Nanobody design against a Sphingomonas core-binding domain protein

The starting design was a 117-residue nanobody (VHH), modelled against a mostly helical surface of a core-binding (CB) domain-containing protein from an unclassified Sphingomonas. Outcomes here rest on scoring predicted interfaces, so both structures and results were computed, not measured.

Target, possibly one domain of the protein: MQANAKGVAAGAGGRFELAFAAQFKGGASQPASALPPPDIRDMTPREMADYGFRLFGEGAIDIHTLHRFRRELIATAGTPAADIKMDFAAQARDRLAHLDEVFEPKSSTSYRSLRRLLDFARS

Starting nanobody: QVQLQESGGGLVQAGGSLRLSCKASGIIFRLYDMTWYRQAPGKERELVALIFKNGSGHTVDSVKGRFTISRDNVQNTVYLEMNNLKPEDTAVYYCNAFDTSAALSYWGQGTQVTVSS

The predicted pose of the binder on its target:
């Protein structure tokens, strides 16, 4: 298991609005709607890594946030857990709560990458 | 057996340069994303640089412009060229090989980099 592979330095917000615009899937035609983006509240580690790779290639997230999308797959590699649905938003909120307890600056890459990850959870 | 062997670490004065290598055996290297992490004493391991299997390399902001990641798929080796080194770059550097489709992850044992002021 990776030993505390926390990210560093934050990127800017990226193209989050495009990701949300892709959240909606209409019928056969899509003039005003697009396929809904994945929801990190119900994804496997493998799906998270694939989604993060796509978002990174689109410029929507930086390398630190990409690492957050991939870390669980790195940790569960070679096990069935890599393909079990999880709530990554709940996990990110728990980690943010810990960072608040230890007074981690909100400007830190650890904090900002977790906050950015939460932008991909539907409310 | 899969092995990742880091090398190229050492002691260097601030402003100096080092090139780290990580040679892989026991994997089909060109199918893996390769990553460098570092860990300073008393700190958590942190991401430094990533190169995808397609050759696209990326570095974290704190080392952007100073470090360059590259790979040689013939030699099964990933490199980290480190220029303009600073004392805060002092750490053990680890390489990781990661195949997202097969969910496989492997780690090297690390190489020490020490930058004196």

Residues are numbered sequentially along each chain, without an antibody numbering scheme. D33 in the nanobody's CDR1 formed a salt bridge with target R70. In CDR2, F52 lay against target F53, F56 and L66, and H58 also met F56. Framework residues Y37, L47 and V60 together covered target I63, H64 and H67. CDR3 and framework W107 covered target L73 and I74, while the CDR3 backbone hydrogen-bonded to target R46 and G78.

A script chose each change and applied it to the template, meaning the best design up to that point. All changes were in the nanobody, and each variant was compared with its template.

Step 1. L50R, in CDR2, made the modelled interaction much weaker. The leucine had only grazed target I63, L66 and R70, and with arginine the complex could not be modelled reliably. A long, positive side chain probably fitted poorly beside two hydrophobic residues and another arginine.

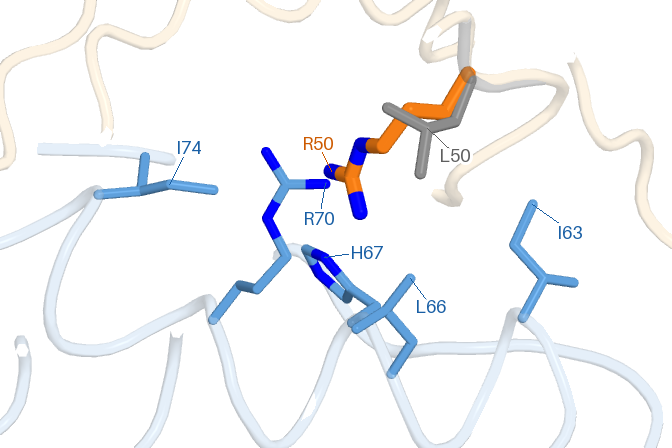
L50R overlaid on the template's pose near target I63, L66 and R70, with the old side chain gray, the new one orange and target residues blue. The close-ups each come from a single predicted structure, whose polar contacts are dashed; the description keeps to bonds found in a majority of the models.

Step 2. F98E, in CDR3, lowered predicted affinity. The phenylalanine had rested against target R70, L73 and I74, whereas the glutamate variant had no dependable pose. Any attraction to R70 apparently failed to repay placing a charge against the two aliphatic residues.

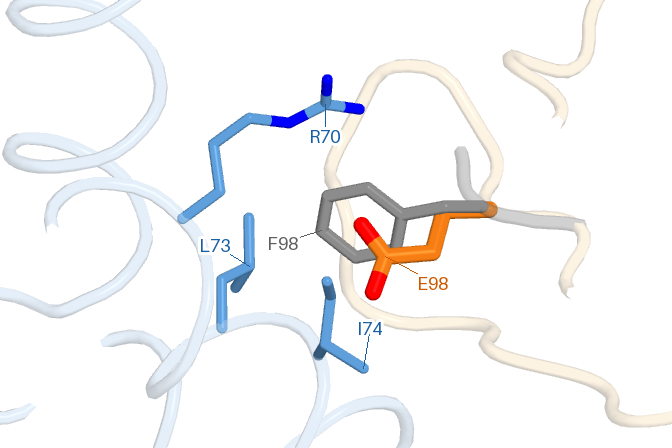
F98E overlaid on the template's pose, with target R70, L73 and I74.

Step 3. A103Q, in CDR3, ranked lower. The alanine had made a backbone-to-backbone hydrogen bond with target G78, and the variant's placement was uncertain. Such a bond brings the chains close together, which may have left little room for glutamine.

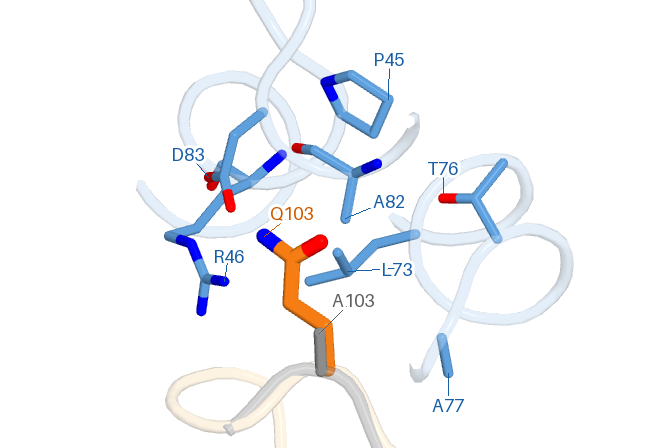
A103Q overlaid on the template's pose, near target R46, L73, A77 and A82.

Step 4. L50F was far inferior by the score. Leucine's light contact with target I63, L66 and R70 gave way to a model with no trustworthy pose. Since a hydrophobic ring fared as badly as arginine, limited space seemed a likelier explanation than charge alone.

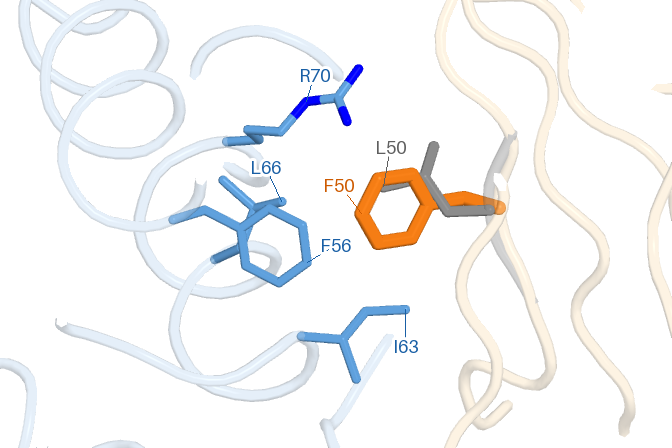
L50F overlaid on the template's pose, with target F56, I63, L66 and R70.

Step 5. S101A, in CDR3, left predicted affinity about the same, and the template was retained. Both residues hydrogen-bonded to target R46 through their backbone, which suggested that the serine hydroxyl was dispensable.

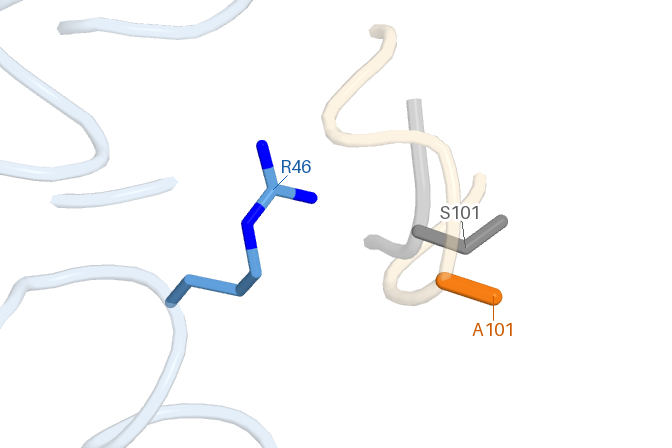
S101A beside target R46.

Step 6. With S105L, in CDR3, the modelled interaction got weaker. Serine had sat against target I74, but the leucine variant could not be placed with confidence. Although leucine is a natural partner for isoleucine, its branched bulk may not have suited this spot.

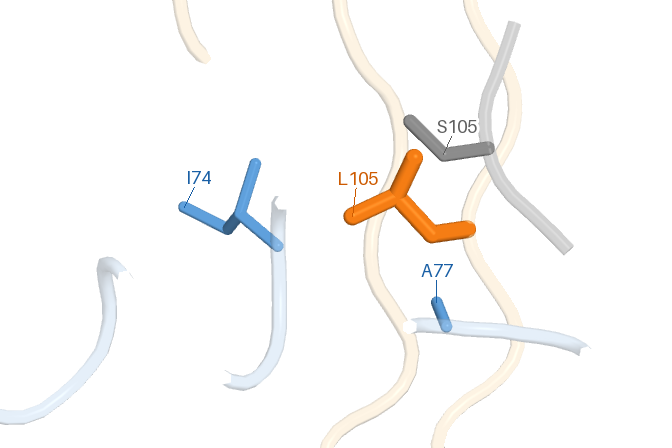
S105L with target I74 and A77.

Step 7. F98R ranked far lower. The ring that had lain on target R70, L73 and I74 was gone, and no reliable pose emerged. Arginine would have brought a positive charge next to R70 while covering the hydrophobic pair poorly. Charges of both signs had now lowered the ranking here.

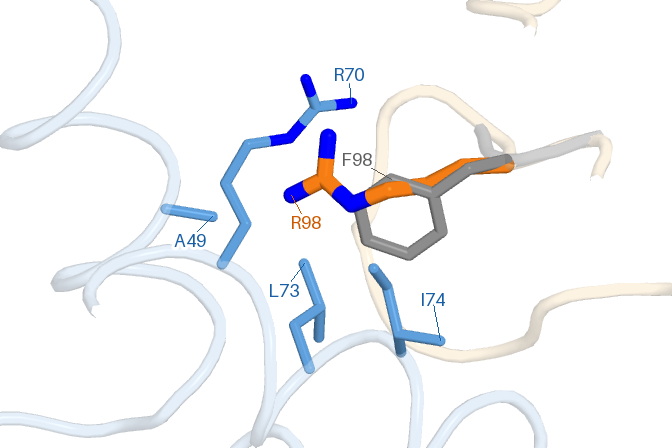
F98R overlaid on the template's pose, with target A49, R70, L73 and I74.

Step 8. S105N was roughly level by the score and was not adopted. Where serine had rested on target I74, asparagine hydrogen-bonded to that residue's backbone and leaned on target A77. A compact polar side chain was therefore tolerated, though its new contacts brought no clear gain.

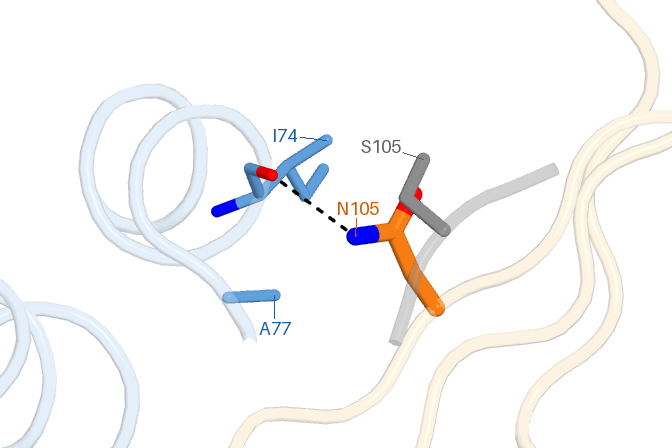
S105N with target I74 and A77.

Step 9. F98Y gave lower predicted affinity. Tyrosine added only a hydroxyl to the ring that had met target R70, L73 and I74, yet the pose became uncertain. The site seemed intolerant of extra length, extra polarity or both.

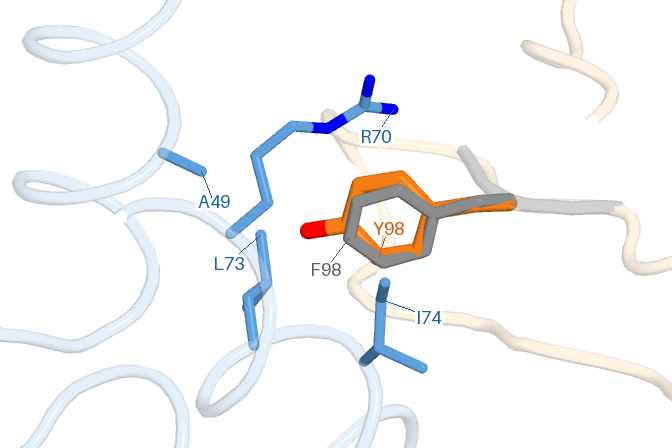
F98Y overlaid on the template's pose, with target A49, R70, L73 and I74.

Step 10. L104A, in CDR3, strengthened the modelled interaction, and this variant became the template. Leucine and alanine alike only brushed target A77, while elsewhere nanobody L50 settled more fully against target I63. The local contacts did not explain the gain, though trimming a little-used side chain may have helped the loop seat itself.

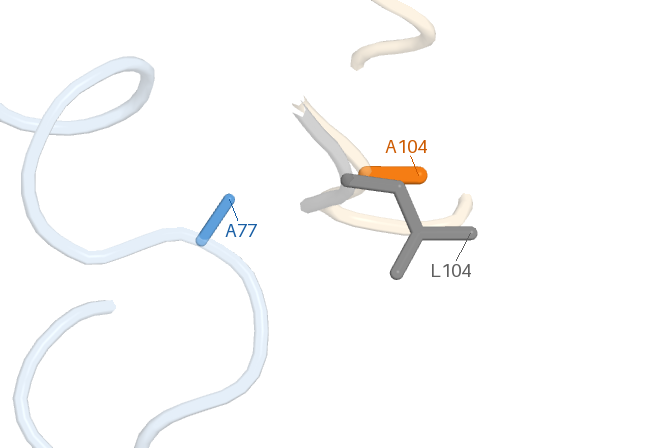
L104A beside target A77.

Step 11. S105R, made on the L104A template, was markedly inferior by the score. Here serine both lay against target I74 and hydrogen-bonded to its backbone, while arginine gave no credible pose. Together with the leucine and asparagine results, this suggested that the position preferred a small, neutral, polar residue.

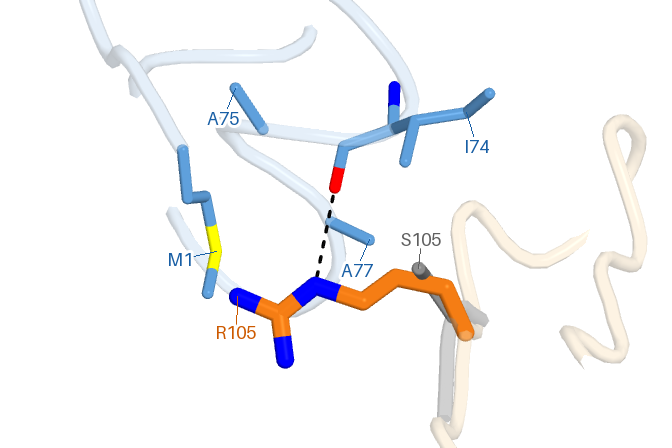
S105R with target I74, A75 and A77.

Step 12. F52I, in CDR2, ranked lower. Phenylalanine had nestled among target F53, F56 and L66, but isoleucine kept only a glancing contact with F53. Hydrophobicity alone was apparently insufficient, and the ring's reach and flat face probably mattered in this aromatic cluster.

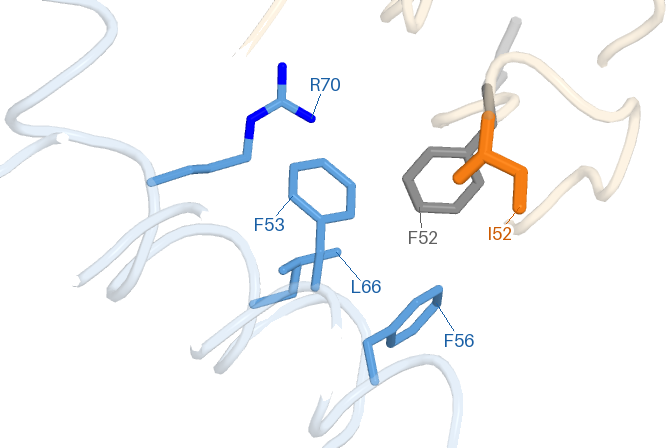
F52I with target F53, F56, L66 and R70.

Step 13. L50G reduced predicted affinity. Leucine had been resting on target I63, and glycine made no consistent contact. Nanobody Y37 also lost its packing against target H67, H58 its contact with target F56, and S101 its bond to target R46. A new salt bridge from nanobody E44 to target R68 did not compensate. Position 50 thus seemed to need enough bulk to support the interface without crowding it.

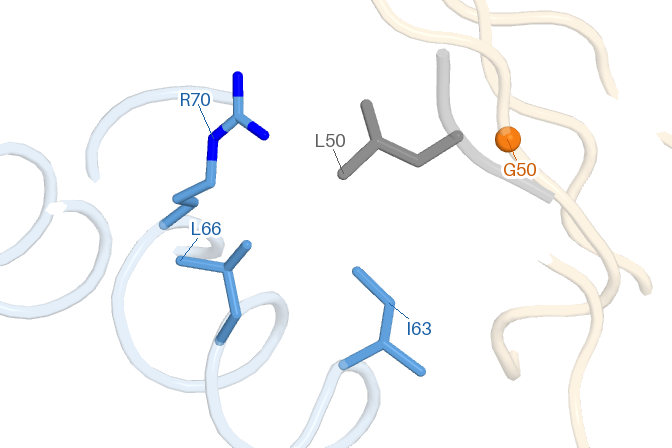
L50G with target I63, L66 and R70.

Step 14. F52V weakened the modelled interaction. In place of the ring's contacts with target F53, F56 and L66, there was no dependable binding geometry. Valine is shorter still than isoleucine and presumably could not span the cluster either.

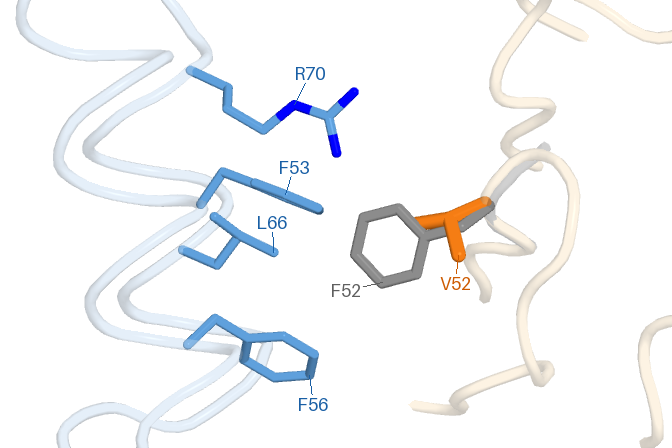
F52V overlaid on the template's pose, with target F53, F56, L66 and R70.

Step 15. F98L was far superior by the score and joined L104A in the template. Leucine kept phenylalanine's contacts with target L73 and I74 but released target R70, against which nanobody D33 now packed. Nanobody L50 lost its packing on target I63, and a salt bridge present in the template between nanobody E44 and target R95 disappeared. A smaller nonpolar residue may have matched the aliphatic pair while giving R70 room beside D33. That reading also fitted the poorer results for the charged residues and the larger tyrosine.

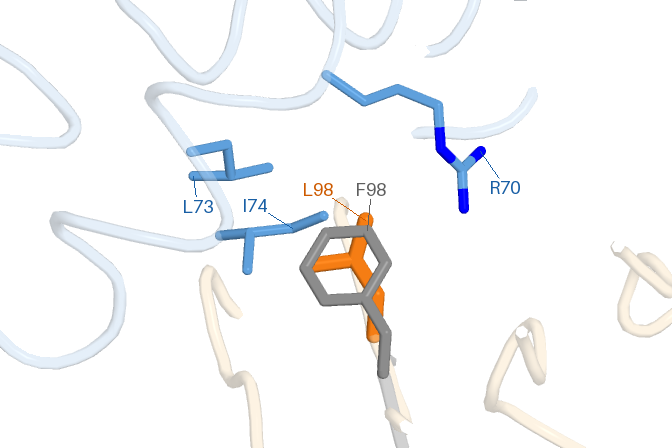
F98L with target R70, L73 and I74.

Step 16. S101P raised predicted affinity and was carried forward with L104A and F98L. The backbone hydrogen bond to target R46 persisted, and the pose shifted. Because alanine had made little difference on the starting design, the gain may have come from proline stiffening the loop rather than from removal of the hydroxyl.

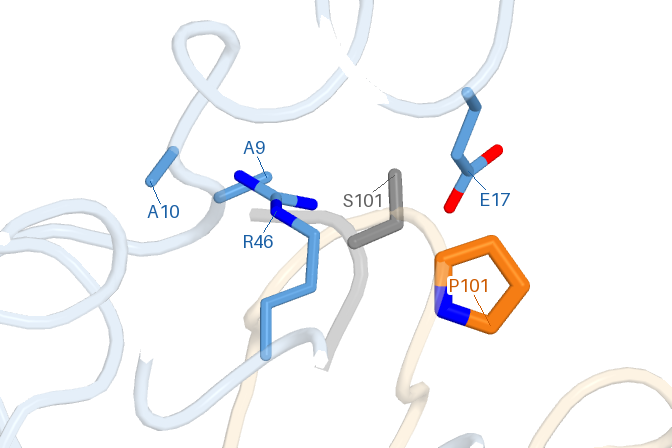
S101P with target A9, A10, E17 and R46.

Step 17. D99N, in CDR3, ranked about the same, so the template kept aspartate. Neither residue made lasting contact with the target, although the pose moved. The negative charge appeared to matter little.

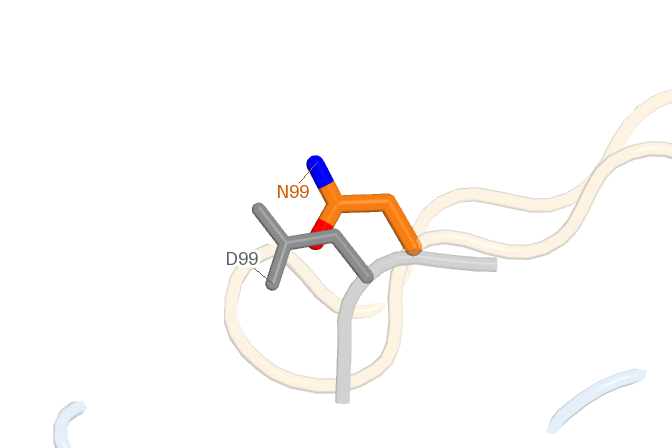
D99N, with no target residue close enough to be drawn.

Step 18. A103P was inferior by the score. Proline lay against target R46, L73 and A77, but alanine's backbone bond with target G78 was lost. As the pose shifted, nanobody L98 left target R70, which it had touched in the template, and T100 left target A49. Nanobody E44 gained a salt bridge to target R95, and S105 a hydrogen bond to the target I74 backbone, without offsetting the losses. Proline has no backbone NH and, like glutamine, is bulkier than alanine, so it may have disturbed the close approach to the target's loop.

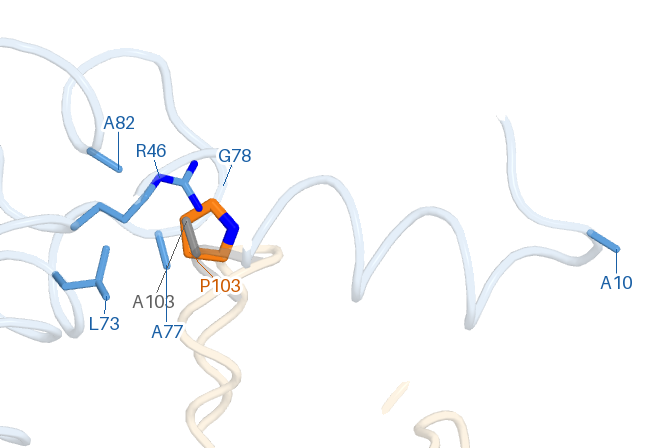
A103P with target R46, L73, A77, G78 and A82.

The best design overall was the one from step 16, carrying F98L, S101P and L104A. It ranked far higher than the starting nanobody, and its interface was predicted with confidence.

Final nanobody: QVQLQESGGGLVQAGGSLRLSCKASGIIFRLYDMTWYRQAPGKERELVALIFKNGSGHTVDSVKGRFTISRDNVQNTVYLEMNNLKPEDTAVYYCNALDTPAAASYWGQGTQVTVSS

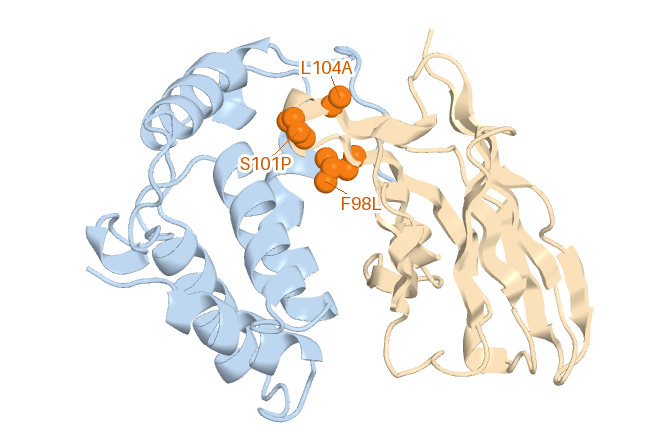
The whole final complex, with the target pale blue, the nanobody pale orange and the side chains that differ from the start as orange spheres.

For this target, the predictions favored closely fitted nonpolar side chains at three nanobody positions: phenylalanine at 52 against target F53, F56 and L66, leucine at 98 against target R70, L73 and I74, and leucine at 50 beside target R70. In CDR3, they favored proline at 101 and alanine at 103, whose backbones bonded to target R46 and G78, along with alanine at 104 and serine or asparagine at 105.

The final model also relied on nanobody D33 pairing with target R70, Y37 hydrogen-bonding to target H67, and packing from L47, H58, V60, T100 and W107, though none of these was varied. The predictions disfavored enlarging or removing the side chain at 50, swapping the ring at 52 for a smaller branched residue, charge or tyrosine at 98, glutamine or proline at 103, and leucine or arginine at 105.